# Substitutions in a nanobody against a Dysgonomonas DUF2846 domain-containing protein

Target, a DUF2846 domain-containing protein from Dysgonomonas: MKKLLIIGLLVNICTTLSAQDTLSVEENINMLQYPSEGRCMVYITRRSSAAMLISFKIFDGDIFLGKLKANKYFAYECDPGEHVFIARSENTDYVDATLEANKIYVIDAQVKMGIVKAKVKMVPLDKKHKKYEKEKKKFFEFIEKKKGELLVTDDEEETEDEPEDETPNKLVKKFYDKKEKGDKLTMMTSDMYIDV

Starting nanobody, numbered sequentially along the chain: QVQLQESGGGLVQPGGSLRLSCAASGSDFSIYDMGWYRQAPGKQRELVAAISSGGITEYADSVKGRFTISRDNAKNTVYLQMNSLKPEDTAVYYCTAENQREERDYWGQGTQVTVSS

In silico complex, binder last:
């Protein structure tokens, strides 16, 4: 009698814990858009609700990806290798990225206080960072459909004249000037892909 | 390909009201987020009010409760109702339009608002 009750209780506890853990892992897997074979996926999110109607212009090098507003994100498929991700608002912020094929990377575009609009800071998800698990959890909670809204990125974007002197080519040049000077740059190294 | 034309600026006494209008042409107005910026002499441009294509509004703290942004998609027009005007509201007011898929932001030429005794 006591042995059977103990066995029954342990089975129930194990079954409950196993089911919970399995659903959490499967839910994360099912939320992600995976890249095509030999390609990369880069999530660029704006989890903050601050400055709700101010857009951040997002680029990969000289390629315009779109405008990122509060509570939106891109799932951008691209080639492996070197990339410069650029966010433009009142300021310009850069991520010097090296991407490995078949991997998923995550960058959060954070809102900072500005005078004219809002300032942007691009923060890659980093497995080596002490807050990795917390930030990873926030990312998955965000891309859950009722918190964040997926925006369509289009490789067929039109090149439009910028009315001001801050064209993508000039921004990329400024990045390489900073890199050559040895200025501090945000890095997203190839090992910084997300673990599911 | 959006052209924006502001109107409705002028001279008004403190405590008075003005309504700015911005007519858009050249593209489907309904897909654009619209906004009003202002620039006083010697100062940087600042956001005053914005209205999304879906009708969600946002205001600068300095104008909340006094200014109201609205849009009429049938007339391709965005409005800024400005009540309880103060001398510090004196500026050139610019209409703006943007869309998530277009890199370019569109700006009108501006309309002067002067609040003075």
């Amino acid at each position: 009698m006591k042995k059977l009750l103990i066995i029954g209780l342990l089975v129930n506890i194990c079954t409950t814990l196993s089911a919970q853990d399995t659903l959490s892992v499967e839910e994360n897997i099912n939320m992600l858009q995976y890249p095509s074979e030999g390609r990369c996926m880069v999530y660029i999110t704006r989890r903050s609700s601050a400055a709700m109607l101010i857009s951040f212009k997002i680029f990969d090098g000289d390629i315009f990806l779109g405008k990122l507003k509060a509570n939106k994100y891109f799932a951008y498929e691209c080639d492996p290798g070197e990339h410069v991700f650029i966010a433009r608002s009142e300021n310009t912020d850069y991520v010097d990225a090296t991407l490995e094929a078949n991997k998923i990377y995550v960058i959060d575009a954070q809102v900072k206080m500005g005078i004219v609009k809002a300032k942007v800071k691009m923060v890659p998800l980093d497995k080596k960072h002490k807050k990795y698990e917390k930030e990873k959890k926030k990312f998955f909670e965000f891309i859950e459909k009722k918190k964040g809204e997926l925006l369509v990125t289009d490789d067929e974007e039109e090149t439009e004249d910028e009315p001001e002197d801050e064209t993508p080519n000039k921004l990329v040049k400024k990045f390489y000037d900073k890199k050559e000077k040895g200025d501090k740059l945000t890095m997203m190294t190839s090992d910084m892909y997300i673990d599911v | 390909q959006v052209q924006l034309q502001e109107s409705g600026g002028g001279l008004v006494q403190p405590g008075g009201s003005l309504r700015l209008s911005c007519a858009a042409s050249g593209s489907d107005f309904s897909i654009y987020d619209m906004g009003w910026y202002r620039q006083a002499p010697g100062k940087q441009r600042e956001l005053v009010a914005a209205i999304s294509s879906g009708g969600i509004t946002e205001y600068a703290d300095s104008v909340k409760g006094r200014f109201t942004i609205s849009r009429d998609n049938a007339k391709n027009t965005v409005y800024l109702q400005m009540n309880s005007l103060k001398p510090e509201d004196t500026a050139v007011y610019y209409c703006t339009a943007e869309n998530q898929r277009e890199e370019r932001d569109y700006w009108g030429q501006g309309t002067q608002v002067t609040v003075s005794s």

All structures and binding effects described here were computed, and none was measured in a laboratory.

## Step 1: Ser52→Phe, Glu58→Asp and Arg101→Asp

The starting nanobody served as the first parent, the best design so far. In its CDR2, Ser52 grazed target Leu53, while Glu58 packed against target Met52 and Leu53 and hydrogen-bonded to their backbone. Arg101 in CDR3 brushed target Phe64 and Val152.

Replacing all three was strongly disfavored by the calculation, which found no reliable binding pose. The shorter Asp58 may have fallen short of the backbone, but the substitutions' effects could not be separated.

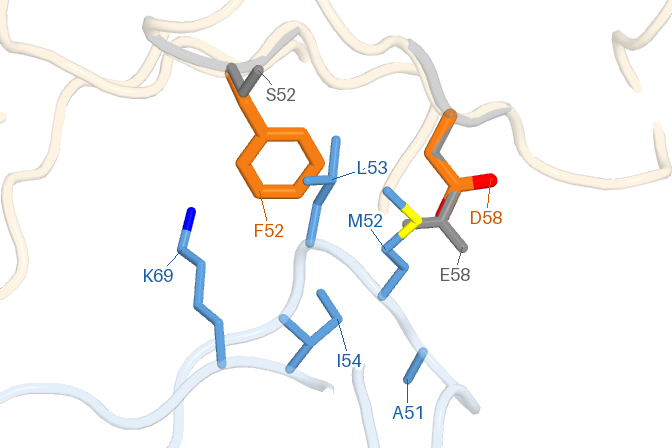
Glu58→Asp and Ser52→Phe overlaid on the parent's pose near target Met52, Leu53 and Ile54, with old side chains gray, new ones orange and target residues blue. Throughout, dashed lines are the polar contacts of just the one model drawn; the text follows the consensus of the predictions, so the two can differ.

## Step 2: Arg104→Thr

CDR3 residue Arg104 made a backbone hydrogen bond to target Lys67. Threonine was predicted to be tolerated, without a gain, so the parent stayed. Thr104 only skimmed Lys67, suggesting that neither that bond nor the long cationic side chain was essential.

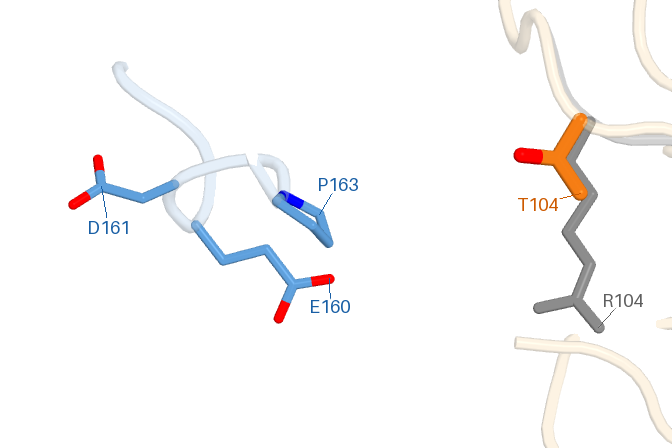
Arg104→Thr with target Glu160, Asp161 and Pro163.

## Step 3: Glu58→Leu

This substitution changed only Glu58, the CDR2 residue bonded to the backbone of target Met52 and Leu53. The variant came out far behind in the prediction and could not be placed with confidence. Leucine can pack, but its side chain cannot accept hydrogen bonds, so the carboxylate probably anchored this target loop.

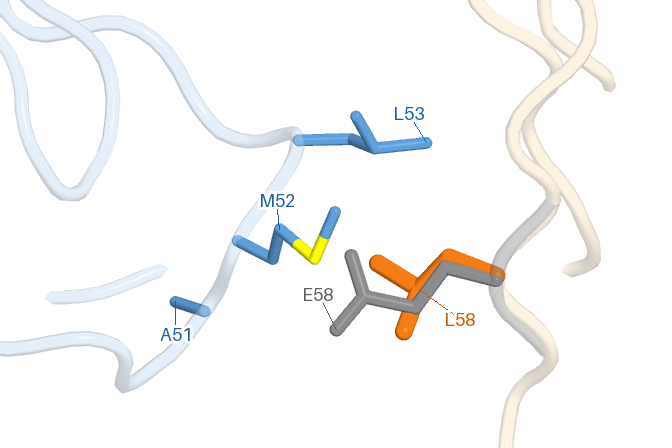
Glu58→Leu overlaid on the parent's pose beside target Ala51, Met52 and Leu53.

## Step 4: Glu58→Asn, Glu98→Asp and Gln100→Leu

Alongside Glu58, which held the target's Met52–Leu53 backbone, two CDR3 residues changed. Glu98 hydrogen-bonded to target Ser55 and formed salt bridges with Lys67 and Lys69. Gln100 paired backbone to backbone with target Lys67 and lay against Leu151.

The combination was predicted to be severely damaging, and no convincing pose emerged. Shortening both glutamates may have pulled their polar ends out of range, although no single substitution could be blamed.

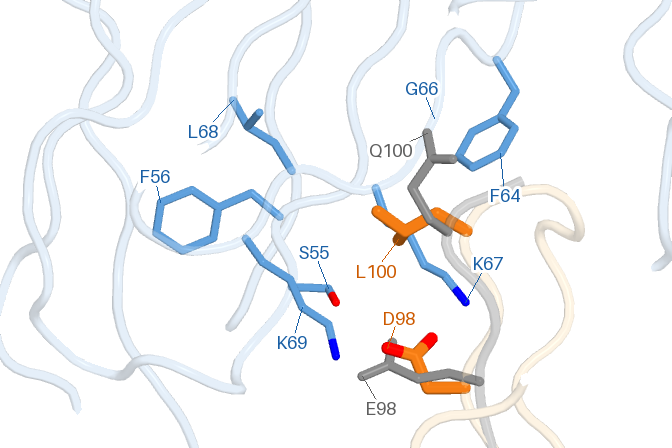
Gln100→Leu and Glu98→Asp overlaid on the parent's pose near target Ser55, Lys67 and Lys69.

## Step 5: Ala50→Trp

The methyl group of CDR2 residue Ala50 rested on target Leu53. With tryptophan there, the modelled interface deteriorated sharply, leaving no dependable pose. The indole was probably too large for the space beside Leu53.

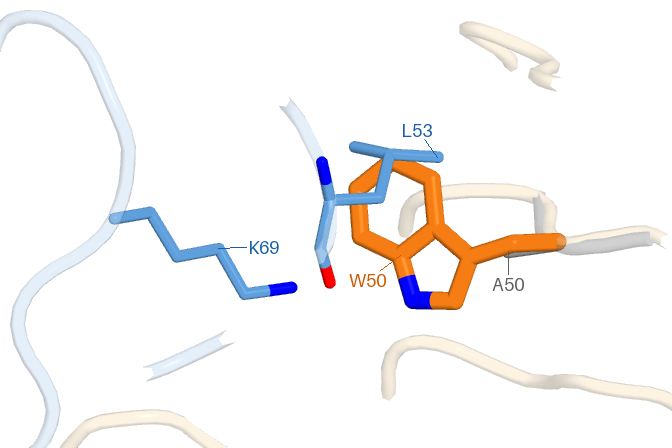
Ala50→Trp overlaid on the parent's pose with target Leu53 and Lys69.

## Step 6: Glu98→Pro

Glu98 linked CDR3 to target Ser55, Lys67 and Lys69. The calculation heavily disfavored proline and gave no trustworthy pose. Proline removes the carboxylate and restricts the backbone, and either effect could have disrupted the loop's hold on the lysines.

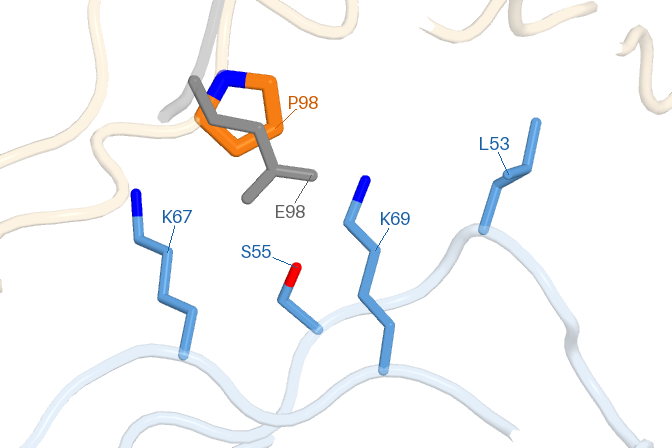
Glu98→Pro overlaid on the parent's pose near target Ser55, Lys67 and Lys69.

## Step 7: Glu103→Leu

In CDR3, Glu103 made a backbone hydrogen bond to target Lys57 and lay against Phe59 and Phe64, close to the similarly charged Glu162. Leucine came out ahead in the prediction and was carried forward.

Leu103 kept the bond and the aromatic contacts and added packing against Lys57. A hydrophobic side chain probably suited this strand surface better, and it also removed the nearby like charge. Elsewhere, binder Leu47 reached target Leu53 and binder Arg101 bonded to the backbone of target Asp155, while binder Asn99 lost its backbone bond to target Lys67.

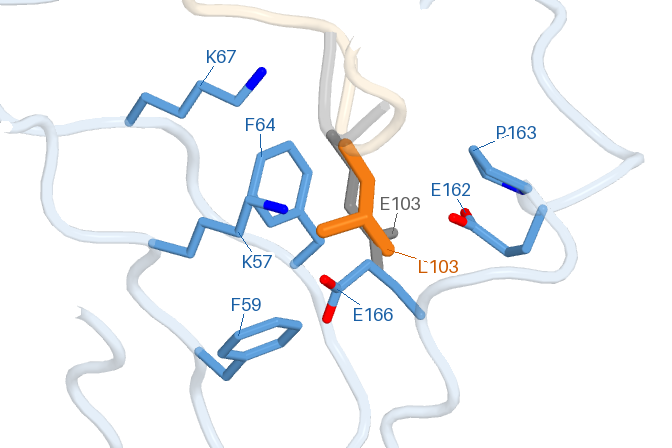
Glu103→Leu with target Lys57, Phe59, Phe64 and Glu162.

## Step 8: Tyr59→Arg

Tyr59 in CDR2 had only marginal contact with target Leu53. Arginine left the prediction essentially unchanged and was not kept.

Arg59 found no lasting partner, as might be expected at a peripheral position. Binder Leu103 picked up packing on target Glu162, and binder Arg101 lost its bond to target Asp155.

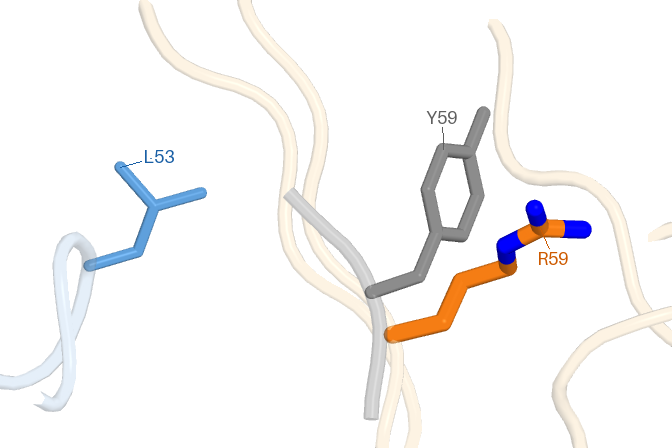
Tyr59→Arg beside target Leu53.

## Step 9: Ser52→Asp

In this parent, CDR2 residue Ser52 had no persistent contact with the target. The modelled interface improved with aspartate, and the variant became the parent.

Asp52 packed against target Leu53, binder Glu58 extended its packing to target Ala51, and binder Asn99 regained its bond to target Lys67. The Leu47 and Arg101 contacts gained in step 7 disappeared. CDR2 may have settled more closely against the target loop, but no salt bridge appeared to explain a preference for the charge.

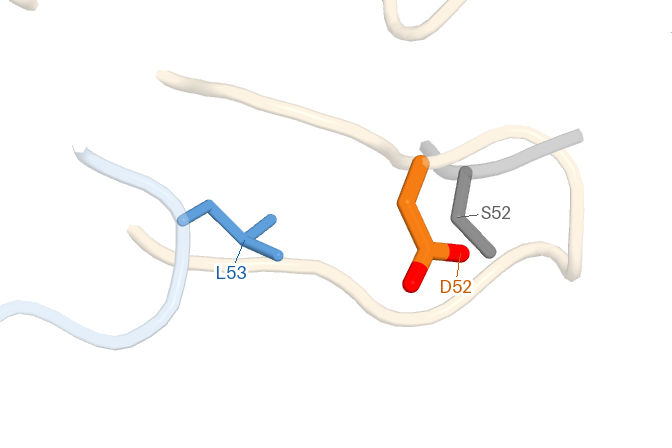
Ser52→Asp beside target Leu53.

## Step 10: Leu103→Tyr

Binder Leu103 now nestled against target Lys57, Phe59, Phe64 and Pro168. The calculation disfavored tyrosine, so leucine stayed.

Tyr103 retained both phenylalanine contacts and hydrogen-bonded to the backbone of target Glu166. However, it gave up Lys57 and Pro168, and binder Asn99 lost its bond to target Lys67. The rigid ring apparently fitted less well than a branched aliphatic chain.

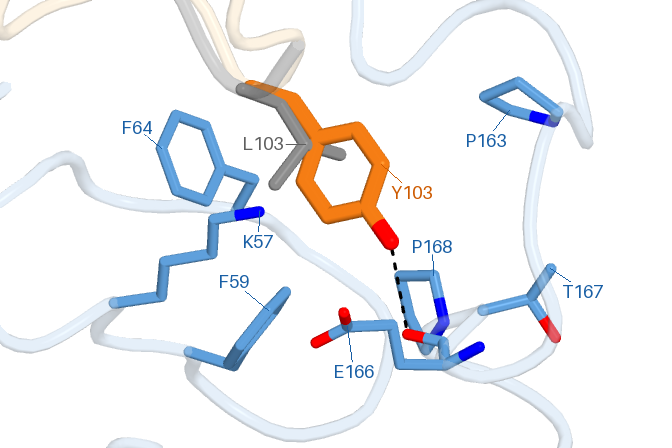
Leu103→Tyr with target Lys57, Phe59, Phe64, Glu166 and Pro168.

## Step 11: Glu58→Tyr, Gln100→Met and Arg104→Thr

Binder Glu58 packed along target Ala51 to Leu53 and held its backbone bonds there. Gln100 lay against target Lys67 and paired with its backbone, while Arg104 grazed Lys67 and Glu162. Together, the substitutions came out far behind in the prediction and were dropped.

Tyr58 kept only packing on Leu53. Met100 preserved the Lys67 contacts and reached target Glu149, and Thr104 bonded to the backbone of target Asp161. Binder Asp52 and Asn99 lost their contacts with Leu53 and Lys67, respectively. Losing the Glu58 hydrogen bonds was a plausible cause, consistent with step 3, though it was not isolated here.

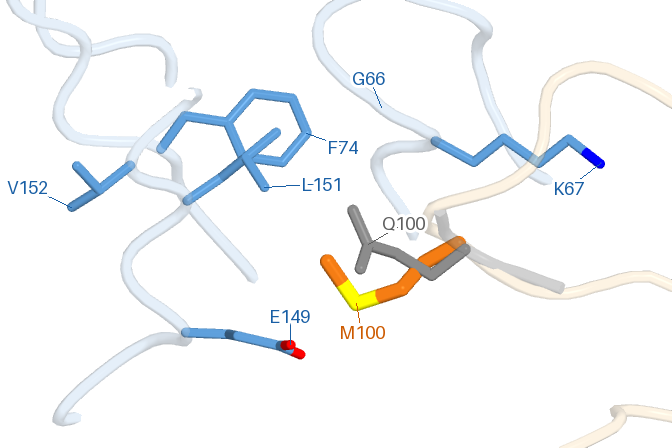
Gln100→Met with target Gly66, Lys67, Glu149 and Leu151.

## Step 12: Gln100→Met

Gln100, which packed on target Lys67 and paired with its backbone, was next replaced by itself. Methionine was predicted to be damaging, and the parent stood. Met100 kept the backbone bond but lost the packing, suggesting that in this setting the flexible side chain found no snug position.

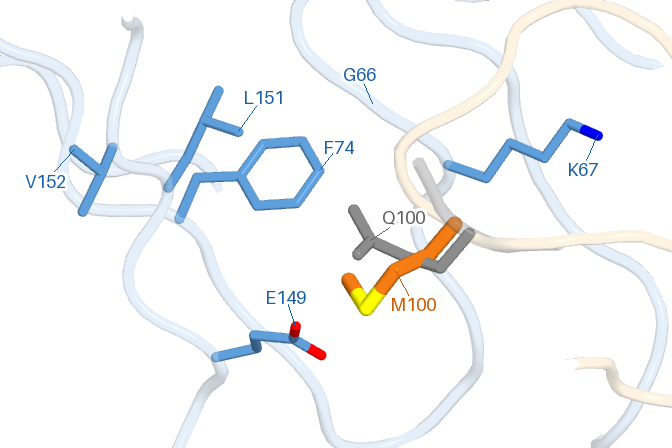
Gln100→Met with target Lys67, Phe74, Leu151 and Val152.

## Step 13: Arg104→Tyr

Binder Arg104 touched target Lys67 and Glu162 only lightly. The modelled interface deteriorated greatly with tyrosine, which was discarded.

Tyr104 merely brushed target Lys67 and Asp165 to Thr167. Binder Leu47 slid from target Ile54 to Leu53, while binder Asp52 and Glu58 lost packing on target Leu53 and Ala51, respectively. Since threonine had been tolerated, the bulky ring may have shifted the pose, but its own contacts did not explain so large a loss.

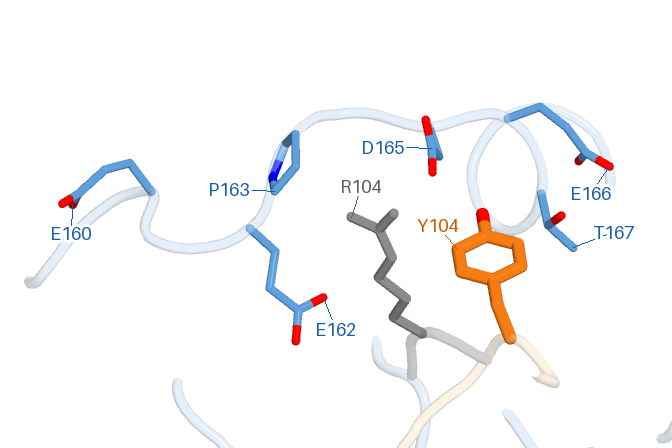
Arg104→Tyr with target Glu162, Asp165, Glu166 and Thr167.

## Step 14: Leu103→Glu

This substitution restored the original glutamate where binder Leu103 contacted target Lys57, Phe59, Phe64 and Pro168. It came out behind in the prediction and was not adopted.

Glu103 made a backbone bond to Lys57 and still met both phenylalanines, but no longer packed on Lys57 or Pro168. As in step 7, the surface seemed to prefer aliphatic packing to a charge.

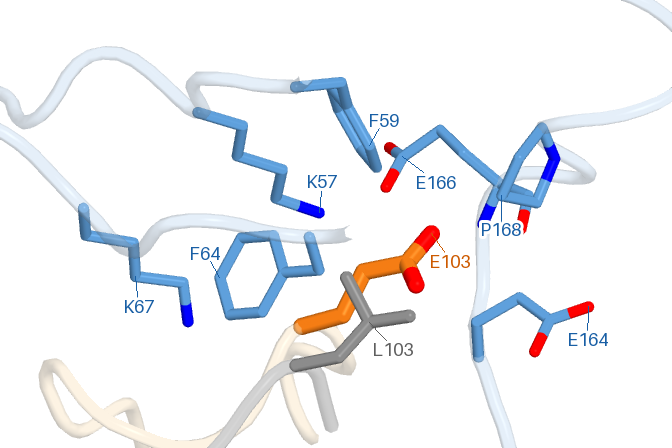
Leu103→Glu with target Lys57, Phe59, Phe64 and Pro168.

## Step 15: Ala50→Leu, Gln100→Met and Arg104→Thr

In the parent, Ala50 rested on target Leu53, Gln100 packed and paired with target Lys67, and Arg104 skimmed Lys67 and Glu162. This combination was predicted to be advantageous and was kept.

Leu50 covered both Leu53 and Ile54 of the target. Met100 retained its backbone bond and packed against target Ser55, Lys67 and Lys69, whereas Thr104 made only glancing contacts. Framework residue Leu47 gained packing on target Lys117.

Leucine may have filled a space too small for tryptophan and helped reseat Met100, which had been disfavored alone. Ala50→Leu was never tried separately, however, so the gain belonged to the combination.

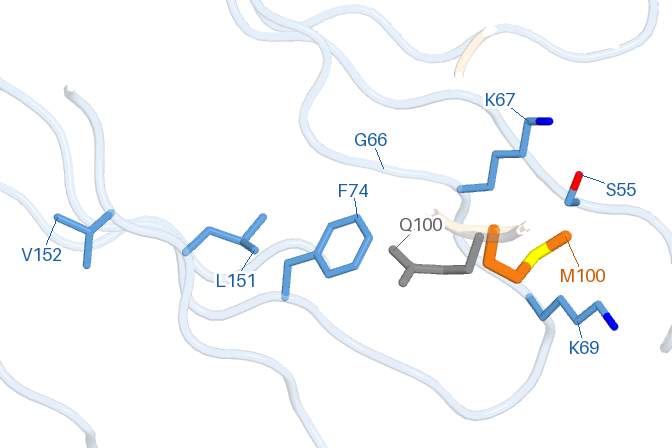
Gln100→Met with target Ser55, Gly66, Lys67 and Lys69.

## The resulting design

The best design overall came from step 15: QVQLQESGGGLVQPGGSLRLSCAASGSDFSIYDMGWYRQAPGKQRELVALIDSGGITEYADSVKGRFTISRDNAKNTVYLQMNSLKPEDTAVYYCTAENMRELTDYWGQGTQVTVSS

It carried Ala50→Leu, Ser52→Asp, Gln100→Met, Glu103→Leu and Arg104→Thr. It came out far ahead of the starting nanobody in the prediction, with a confidently modelled interface.

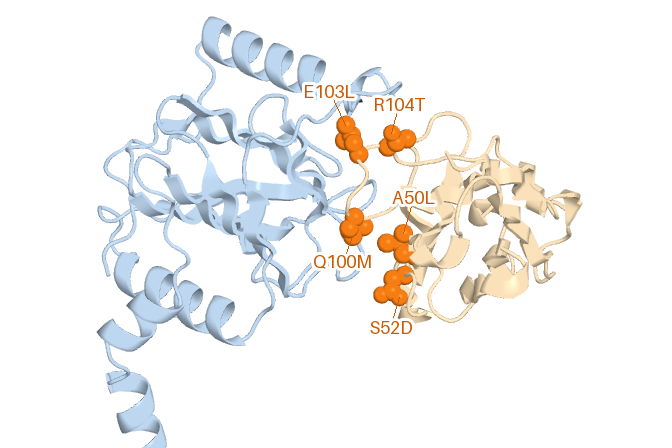
The final complex, with the target pale blue, the binder pale orange and side chains that differ from the start as orange spheres.

## What this target wants from a binder

At the target's Ala51–Ile54 loop, the predictions favored binder Glu58 for backbone hydrogen bonds, with Leu47, Leu50 and Asp52 packing nearby. Every variant that replaced Glu58 fell far behind, although only leucine was tried alone.

The target's lysines were met by acidic binder residues: Asp33 at Lys69, Glu98 at Lys67, and Asp105 at Lys57 and Lys67. Binder Arg101 paired with target Glu149, and the backbone of binder Asn99, Met100 and Glu102 also held Lys67. Of these salt-bridging residues, only Glu98 was changed alone. Met100 was favored only together with Leu50 and Thr104.

Against target Phe59 and Phe64, the predictions favored leucine at binder position 103 over glutamate or tyrosine. They tolerated arginine at 59 and threonine at 104, and argued against tryptophan at 50, proline at 98 and tyrosine at 104.